# Nanobody swaps against a Paenibacillus NHLP leader peptide family natural product

The target is an NHLP leader peptide family natural product from Paenibacillus sp. MY03, possibly a single domain of it.

Target sequence: MSTNDQALKELIIAKAWEDAAFKARLLADPKGTILHTFGIEIPEDIDLEAVTESSKKLYLVIPPAPVDMNTKKPFEAPQWP

Starting nanobody, numbered sequentially like the target: QVQLVESGGGSVQAGGSLRLSCAASGSLKLDKAVAWFRQAPGKGREGVAVIVGETLYADAVKGRFTISQDNAKNTLYLQMNSLKPEDTAMYYCAAAEPDAKLTFFGFFDQLPYWGQGTQVTVSS

The predicted pose of the binder on its target:
Amino acid sequence: MSTNDQALKELIIAKAWEDAAFKARLLADPKGTILHTFGIEIPEDIDLEAVTESSKKLYLVIPPAPVDMNTKKPFEAPQWP
Amino acid sequence: QVQLVESGGGSVQAGGSLRLSCAASGSLKLDKAVAWFRQAPGKGREGVAVIVGETLYADAVKGRFTISQDNAKNTLYLQMNSLKPEDTAMYYCAAAEPDAKLTFFGFFDQLPYWGQGTQVTVSS
């Protein structure tokens, strides 16, 4: 997930924190809500799911493994100070 | 040649206010998506406020900053109230092409017009 994608998500989440009606629509239909509220499209072949966390419910997200299916590229890790 | 030019930055004490302006020149009409970003020294660039259908704010600035637009002057504004030292940064405006079809992934890469920035410094 790119830094640009994360920045837009953070802005949308901040709106959901302050607007309960928007939050409810976002949880029910995230793609439709984003399109109708902002005019921002999500490709048809992508599913987007909105979920809530709490102090008693967390999500462990397991992304796809680094890309090596049909292309042998070394994974370039960020430099750590 | 299309350019965005920020102005209104400066030094201010904590609790103060500033109003930033971003004027578009050339044939660029501020229409589809416009935004303010900021970058503090040693940190990544972050979104502050965006107009895209509706207005979005970063949580850190809600209730203190207001983004607005004057179509007659083709100018974007950021009213900054109750400023804190943490707001110290270079502030940039950005805009999409008119009639852009905006998509969720890479959204901020779809804003090809950027200004050079205006510095805001908030002292305690």

All structures and binding effects described here were computed, not measured.

## Round 1: A58D/F105W

Binder A58, in CDR2, grazed target L11, while F105, in CDR3, rested on target P43 and I46. Owing to A58D/F105W, the predicted complex weakened sharply, and the starting design remained the reference. W105 met target D5, I42 and I46 but left P43. Either its bulk or the charge of D58 beside greasy L11 may have been costly.

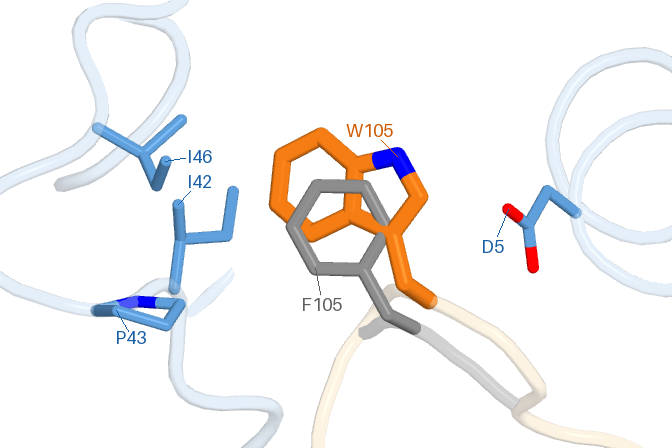
F105W beside target D5, I42, P43 and I46, with the old side chain gray, the new one orange and target residues blue. The close-ups each come from a single predicted structure, whose polar contacts are dashed; a bond that most other predictions lack is treated as absent in the text.

## Round 2: F105G/F107Y

Binder F105 covered target P43 and I46, and F107 lay against target L8 and I40. Judged against the reference, this variant's predicted hold was far looser, and it was dropped. No reliable pose emerged. Removing one ring and adding a hydroxyl to another plausibly disrupted hydrophobic packing.

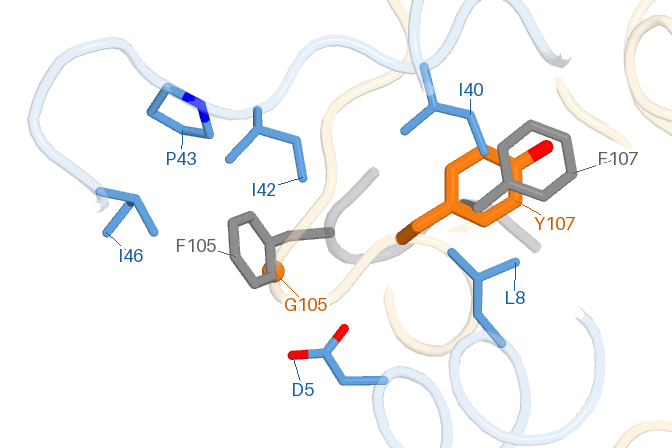
F105G/F107Y with target D5, L8, I40, I42, P43 and I46.

## Round 3: V52D/L56E/A58V/F105H

Binder V52 touched target F38 and I40, and L56 sat among target L11, I12, K15 and F38. A58 and F105 had their starting contacts. With these swaps, the modelled complex seemed much more loosely bound, so none was kept. Its pose was uncertain, but carboxylates at 52 and 56 would probably suit this largely nonpolar surface badly.

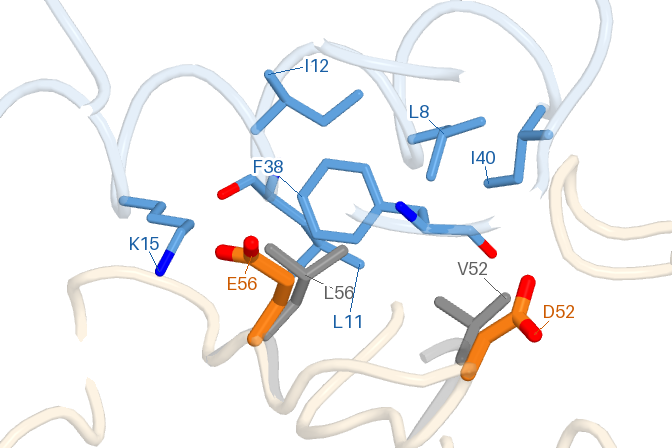
L56E/V52D laid onto the earlier pose, with target L8, L11, I12, K15, F38 and I40.

## Round 4: A58T/F108Y

Binder A58 skimmed target L11, and F108 lay along target N4, A7 and L8. I'd call A58T/F108Y a predicted loser for binding, and it was set aside. Binder T58 and V50 gained packing against L11, and R45 reached target W80, but Y108 traded its helix contacts for target D5. That displacement may have outweighed the gains.

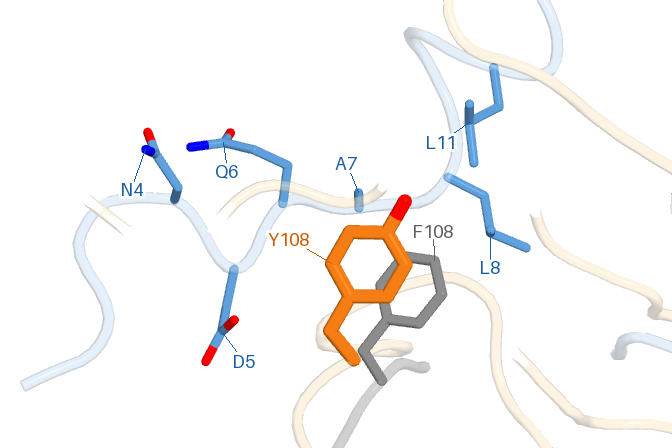
F108Y with target N4, D5, Q6, A7, L8 and L11.

## Round 5: V52F/D109Q

Binder V52 leaned on target F38 and I40, and D109 hydrogen-bonded to target N4. Owing to V52F/D109Q, the computed complex weakened greatly, leaving the reference unchanged. The variant could not be placed reliably. Crowding at 52 or loss of the aspartate's hydrogen bond could have contributed.

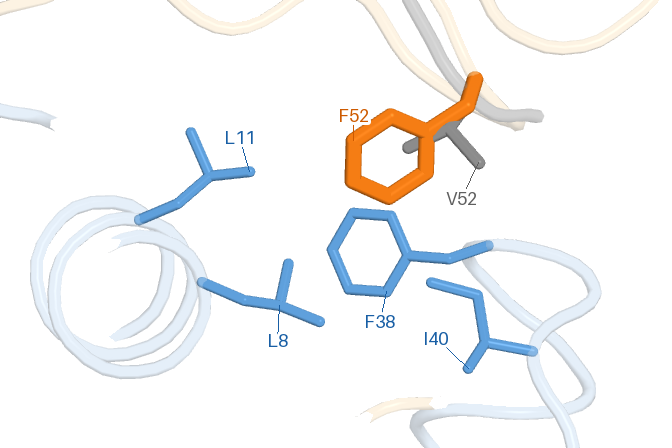
V52F with target L8, L11, F38 and I40.

## Round 6: V52F/D59I/F105K/F107V

Binder D59 lay against target W17, while V52, F105 and F107 covered the hydrophobic patches around target F38, I46 and L8, respectively. Judged against the reference, the variant's predicted hold was looser, and it was discarded.

F52 added target L8, so a ring could fit there. I59 added target A14, V107 kept L8 but left I40, and K105 exchanged its packing for a salt bridge with target D5. Binder framework residue K62 lost its hydrogen bond to A14 and its packing against A14 and E18. The new contacts apparently did not repay these losses.

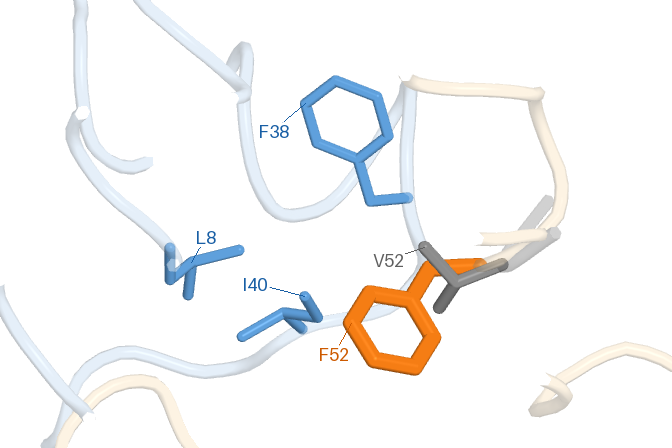
V52F with target L8, F38 and I40.

## Round 7: G53D/L56G/F105Y/D109M

Binder G53 brushed target T37 and F38, L56 nestled between the target's helices, F105 covered P43 and I46, and D109 bonded to N4. With these swaps, the modelled complex seemed far more loosely bound, and the reference stood. No dependable pose was found. Stripping away the well-packed L56 side chain was one plausible cause.

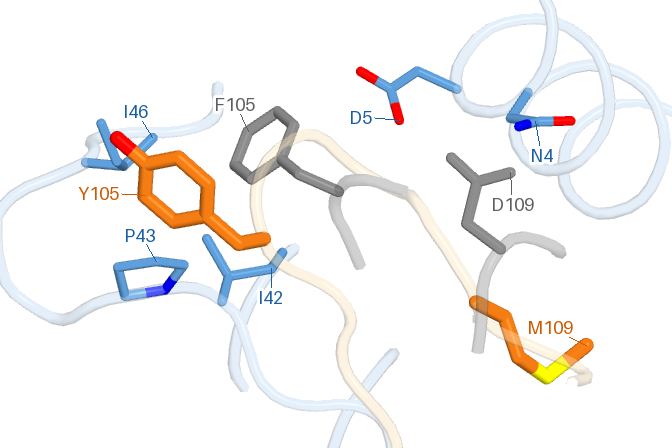
F105Y/D109M laid onto the earlier pose, with target N4, D5, I42, P43 and I46.

## Round 8: F104L/D109R

Binder F104 sat among target L8, K9, I34, I40 and I42, its backbone hydrogen-bonded to that of E41, while D109 engaged target N4. I'd call F104L/D109R a heavy loser for predicted binding, and it went no further. The pose was unresolved. Leucine may have underfilled the pocket, or arginine may have been a poor partner for N4.

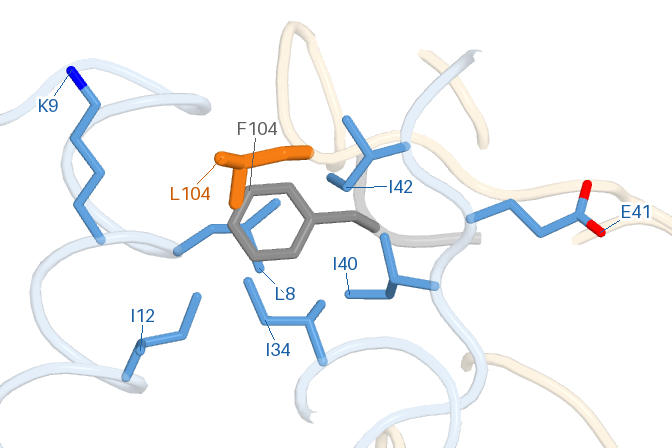
F104L with target L8, K9, I12, I34, I40, E41 and I42.

## Round 9: F107K/F108Y

Binder F107 and F108 both touched target L8, with F107 also reaching I40 and F108 reaching N4 and A7. Owing to F107K/F108Y, the predicted complex weakened severely, and both swaps were dropped. Without a trustworthy pose, I can only infer that charge and added polarity were unwelcome around L8.

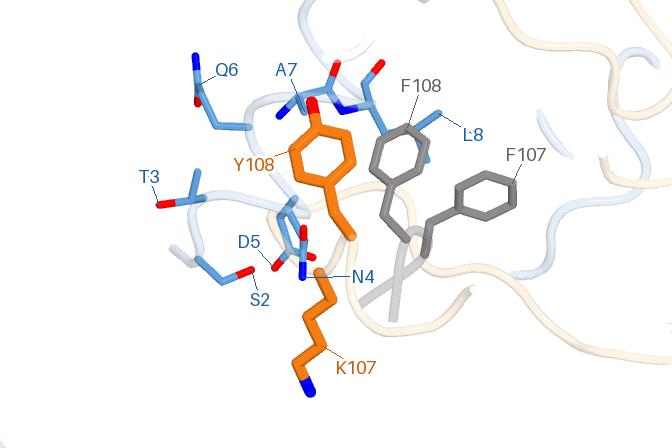
F108Y/F107K laid onto the earlier pose, with target residues S2 through L8.

## Round 10: V52A/A58V

Binder V52 pressed on target F38 and I40, while A58 hardly reached target L11. Judged against the reference, the V52A/A58V variant's predicted hold was firmer, and it became the new reference. A52 only skimmed target T37 and F38, while V58 and binder F108 now packed against L11. Binder F104 lost target I34. Better coverage of L11 may have helped, though neither swap was tested alone.

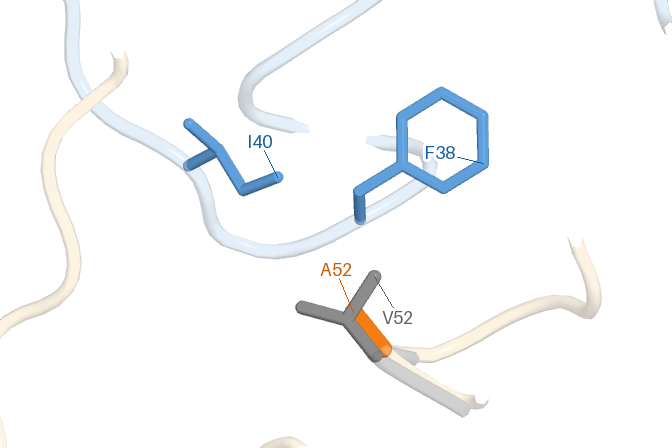
V52A with target F38 and I40.

## Round 11: F104Y/D109Q

Binder F104 now touched target L8, K9 and I42 and paired with the E41 backbone, and D109 still bonded to target N4. With F104Y/D109Q, the modelled complex seemed more loosely bound, so neither was kept. Y104 lost K9 but retained the rest, while Q109 merely grazed target D5. The missing N4 hydrogen bond was a likely cost.

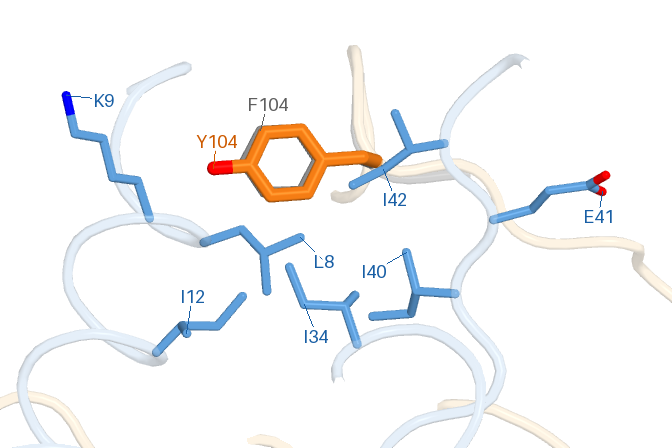
F104Y with target L8, K9, I12, I34, I40, E41 and I42.

## Round 12: G53R/T103K

Binder G53 lay loosely by target T37 and F38, and T103 by target I40 and E41. I'd call G53R/T103K a predicted winner for binding, and both joined the reference. R53 hydrogen-bonded to the backbone of target L35 and H36 and lay across T37, F38 and G39. K103 stayed marginal. Binder L102 and F104 gained target I40, while V58 lost L11. Arginine suits the exposed carbonyls at a helix's end, which plausibly explained the gain.

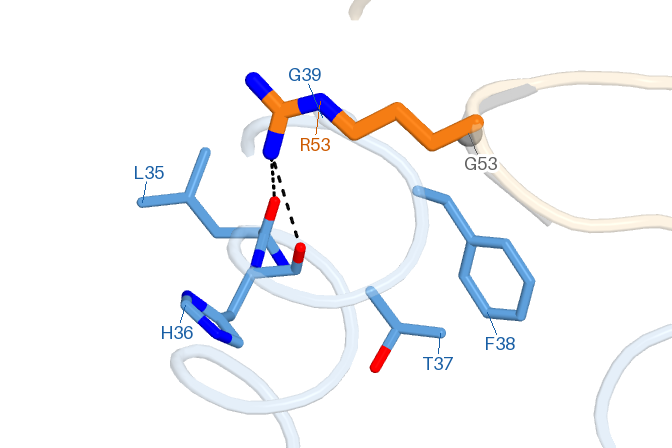
G53R with target L35, H36, T37, F38 and G39.

## Round 13: Y57D/F104D

Binder Y57 brushed target L11 and A14, and F104 filled the pocket of target L8, K9, I40 and I42. Owing to Y57D/F104D, the computed complex weakened drastically, and the reference stayed. No convincing pose remained, probably because aspartate at 104 would bury a charge among hydrophobic side chains.

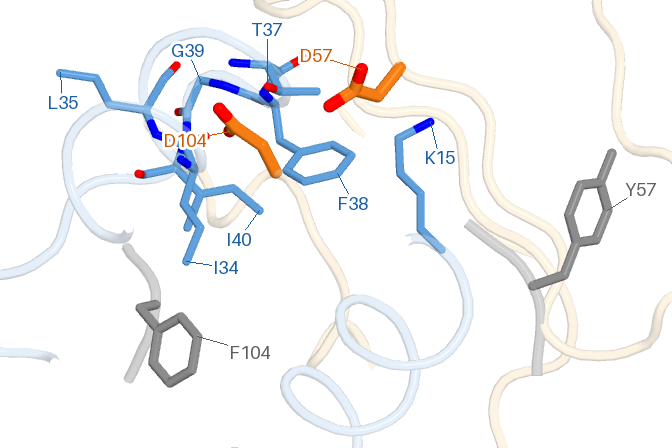
F104D/Y57D laid onto the earlier pose, with target K15, I34, L35, T37, F38, G39 and I40.

## Round 14: E54N/A100T/F104Y/P112A

Binder E54 formed a salt bridge with target K15 and touched T37 and F38. F104 occupied its pocket, and binder A100 and P112 made no lasting target contact. Judged against the reference, this variant's predicted hold was firmer, and all its swaps were carried forward.

N54 exchanged the salt bridge for a hydrogen bond to the T37 backbone, perhaps securing that helix end further, although binder R53 lost target G39. Y104 kept everything but K9, so tyrosine was evidently tolerated, pointing to D109Q as the likelier problem in round 11. T100 and A112 stayed off the target, so contacts could not explain any contribution from them.

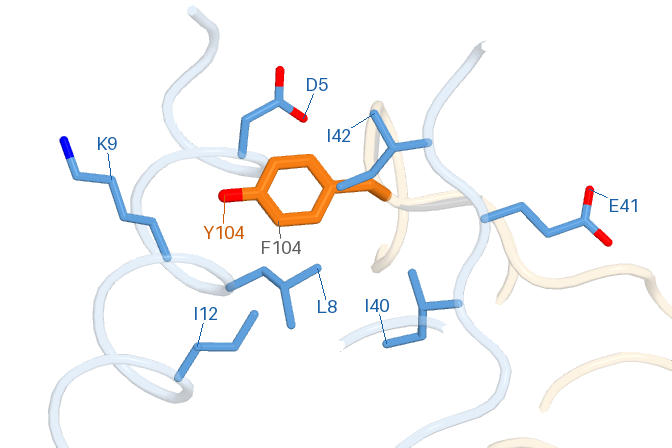
F104Y with target D5, L8, K9, I12, I40, E41 and I42.

## Round 15: Y57I/Y104D

Binder Y57 lay near target L11 and A14, and Y104 sat against target L8, I40 and I42. With Y57I/Y104D, the modelled complex seemed far more loosely bound, and the pair was rejected. The pose was again indeterminate. Aspartate at 104 had now fared badly with different partners at 57, making it the likelier cause.

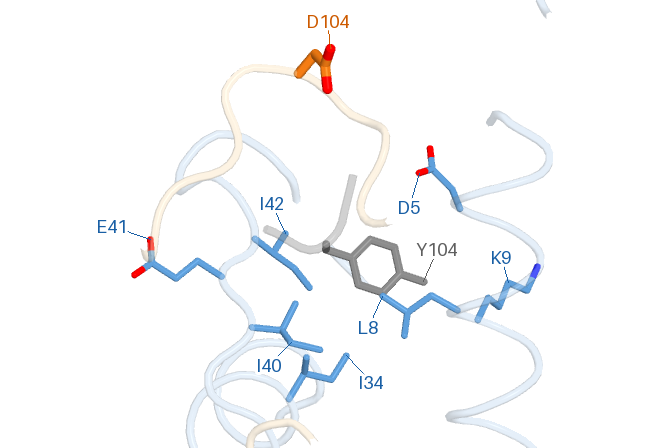
Y104D laid onto the earlier pose, with target D5, L8, K9, I34, I40, E41 and I42.

## Round 16: F105R/F108L

Binder F105 touched target D5, P43 and I46, while F108 spanned target N4, A7, L8 and L11. I'd call F105R/F108L a predicted loser for binding, and the reference held. Binder R105 and K103 formed salt bridges with target D5 and E41, respectively. However, R105 left P43 and I46, L108 kept only N4, and Y104 lost target I40. As in round 6, ion pairs seemed a poor substitute for aromatic packing.

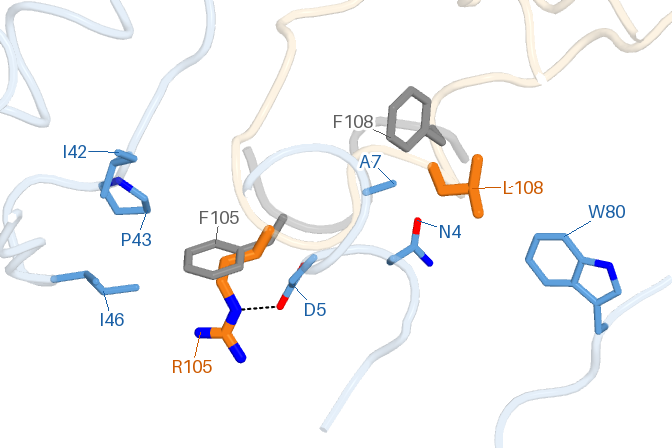
F108L/F105R with target N4, D5, A7, I42, P43, I46 and W80.

## The final design and what the target wants

The best design came from round 14 and carried V52A/G53R/E54N/A58V/A100T/T103K/F104Y/P112A. It was predicted to bind far better than the start, with a confidently modelled interface.

Final sequence: QVQLVESGGGSVQAGGSLRLSCAASGSLKLDKAVAWFRQAPGKGREGVAVIARNTLYVDAVKGRFTISQDNAKNTLYLQMNSLKPEDTAMYYCAAAEPDTKLKYFGFFDQLAYWGQGTQVTVSS

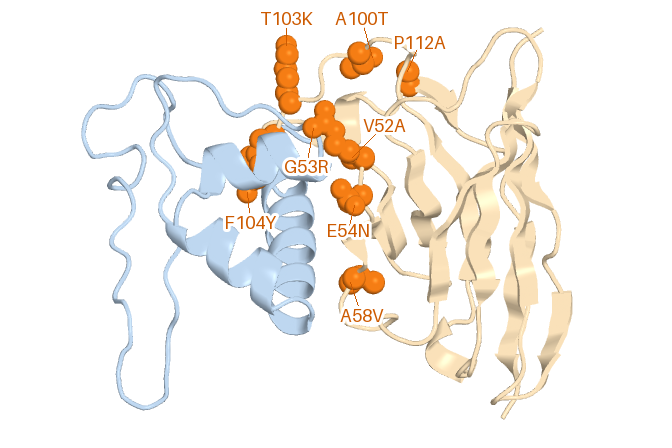
The final complex, with the target pale blue, the binder pale orange and side chains that differ from the start as orange spheres.

The predictions favored an aromatic CDR3: phenylalanine or tyrosine at 104 against target L8, I40 and I42, and phenylalanines at 105, 107 and 108 covering P43, I46 and the helix around L8. Binder residues 102 and 104 paired with the target's E41 backbone, and D109 bonded to target N4.

In CDR2, they favored leucine at 56 between the target's helices, small nonpolar residues at 52 and 58, and hydrogen-bond donors at 53 and 54 facing the target backbone from L35 to T37. Binder D59 and K62 continued to cover target W17, A14 and E18.

The predictions argued against acids at 52, 56, 58 and especially 104, against replacing D109, and against trading CDR3 rings for salt bridges. Because swaps always came in groups, each single-position preference remains an inference.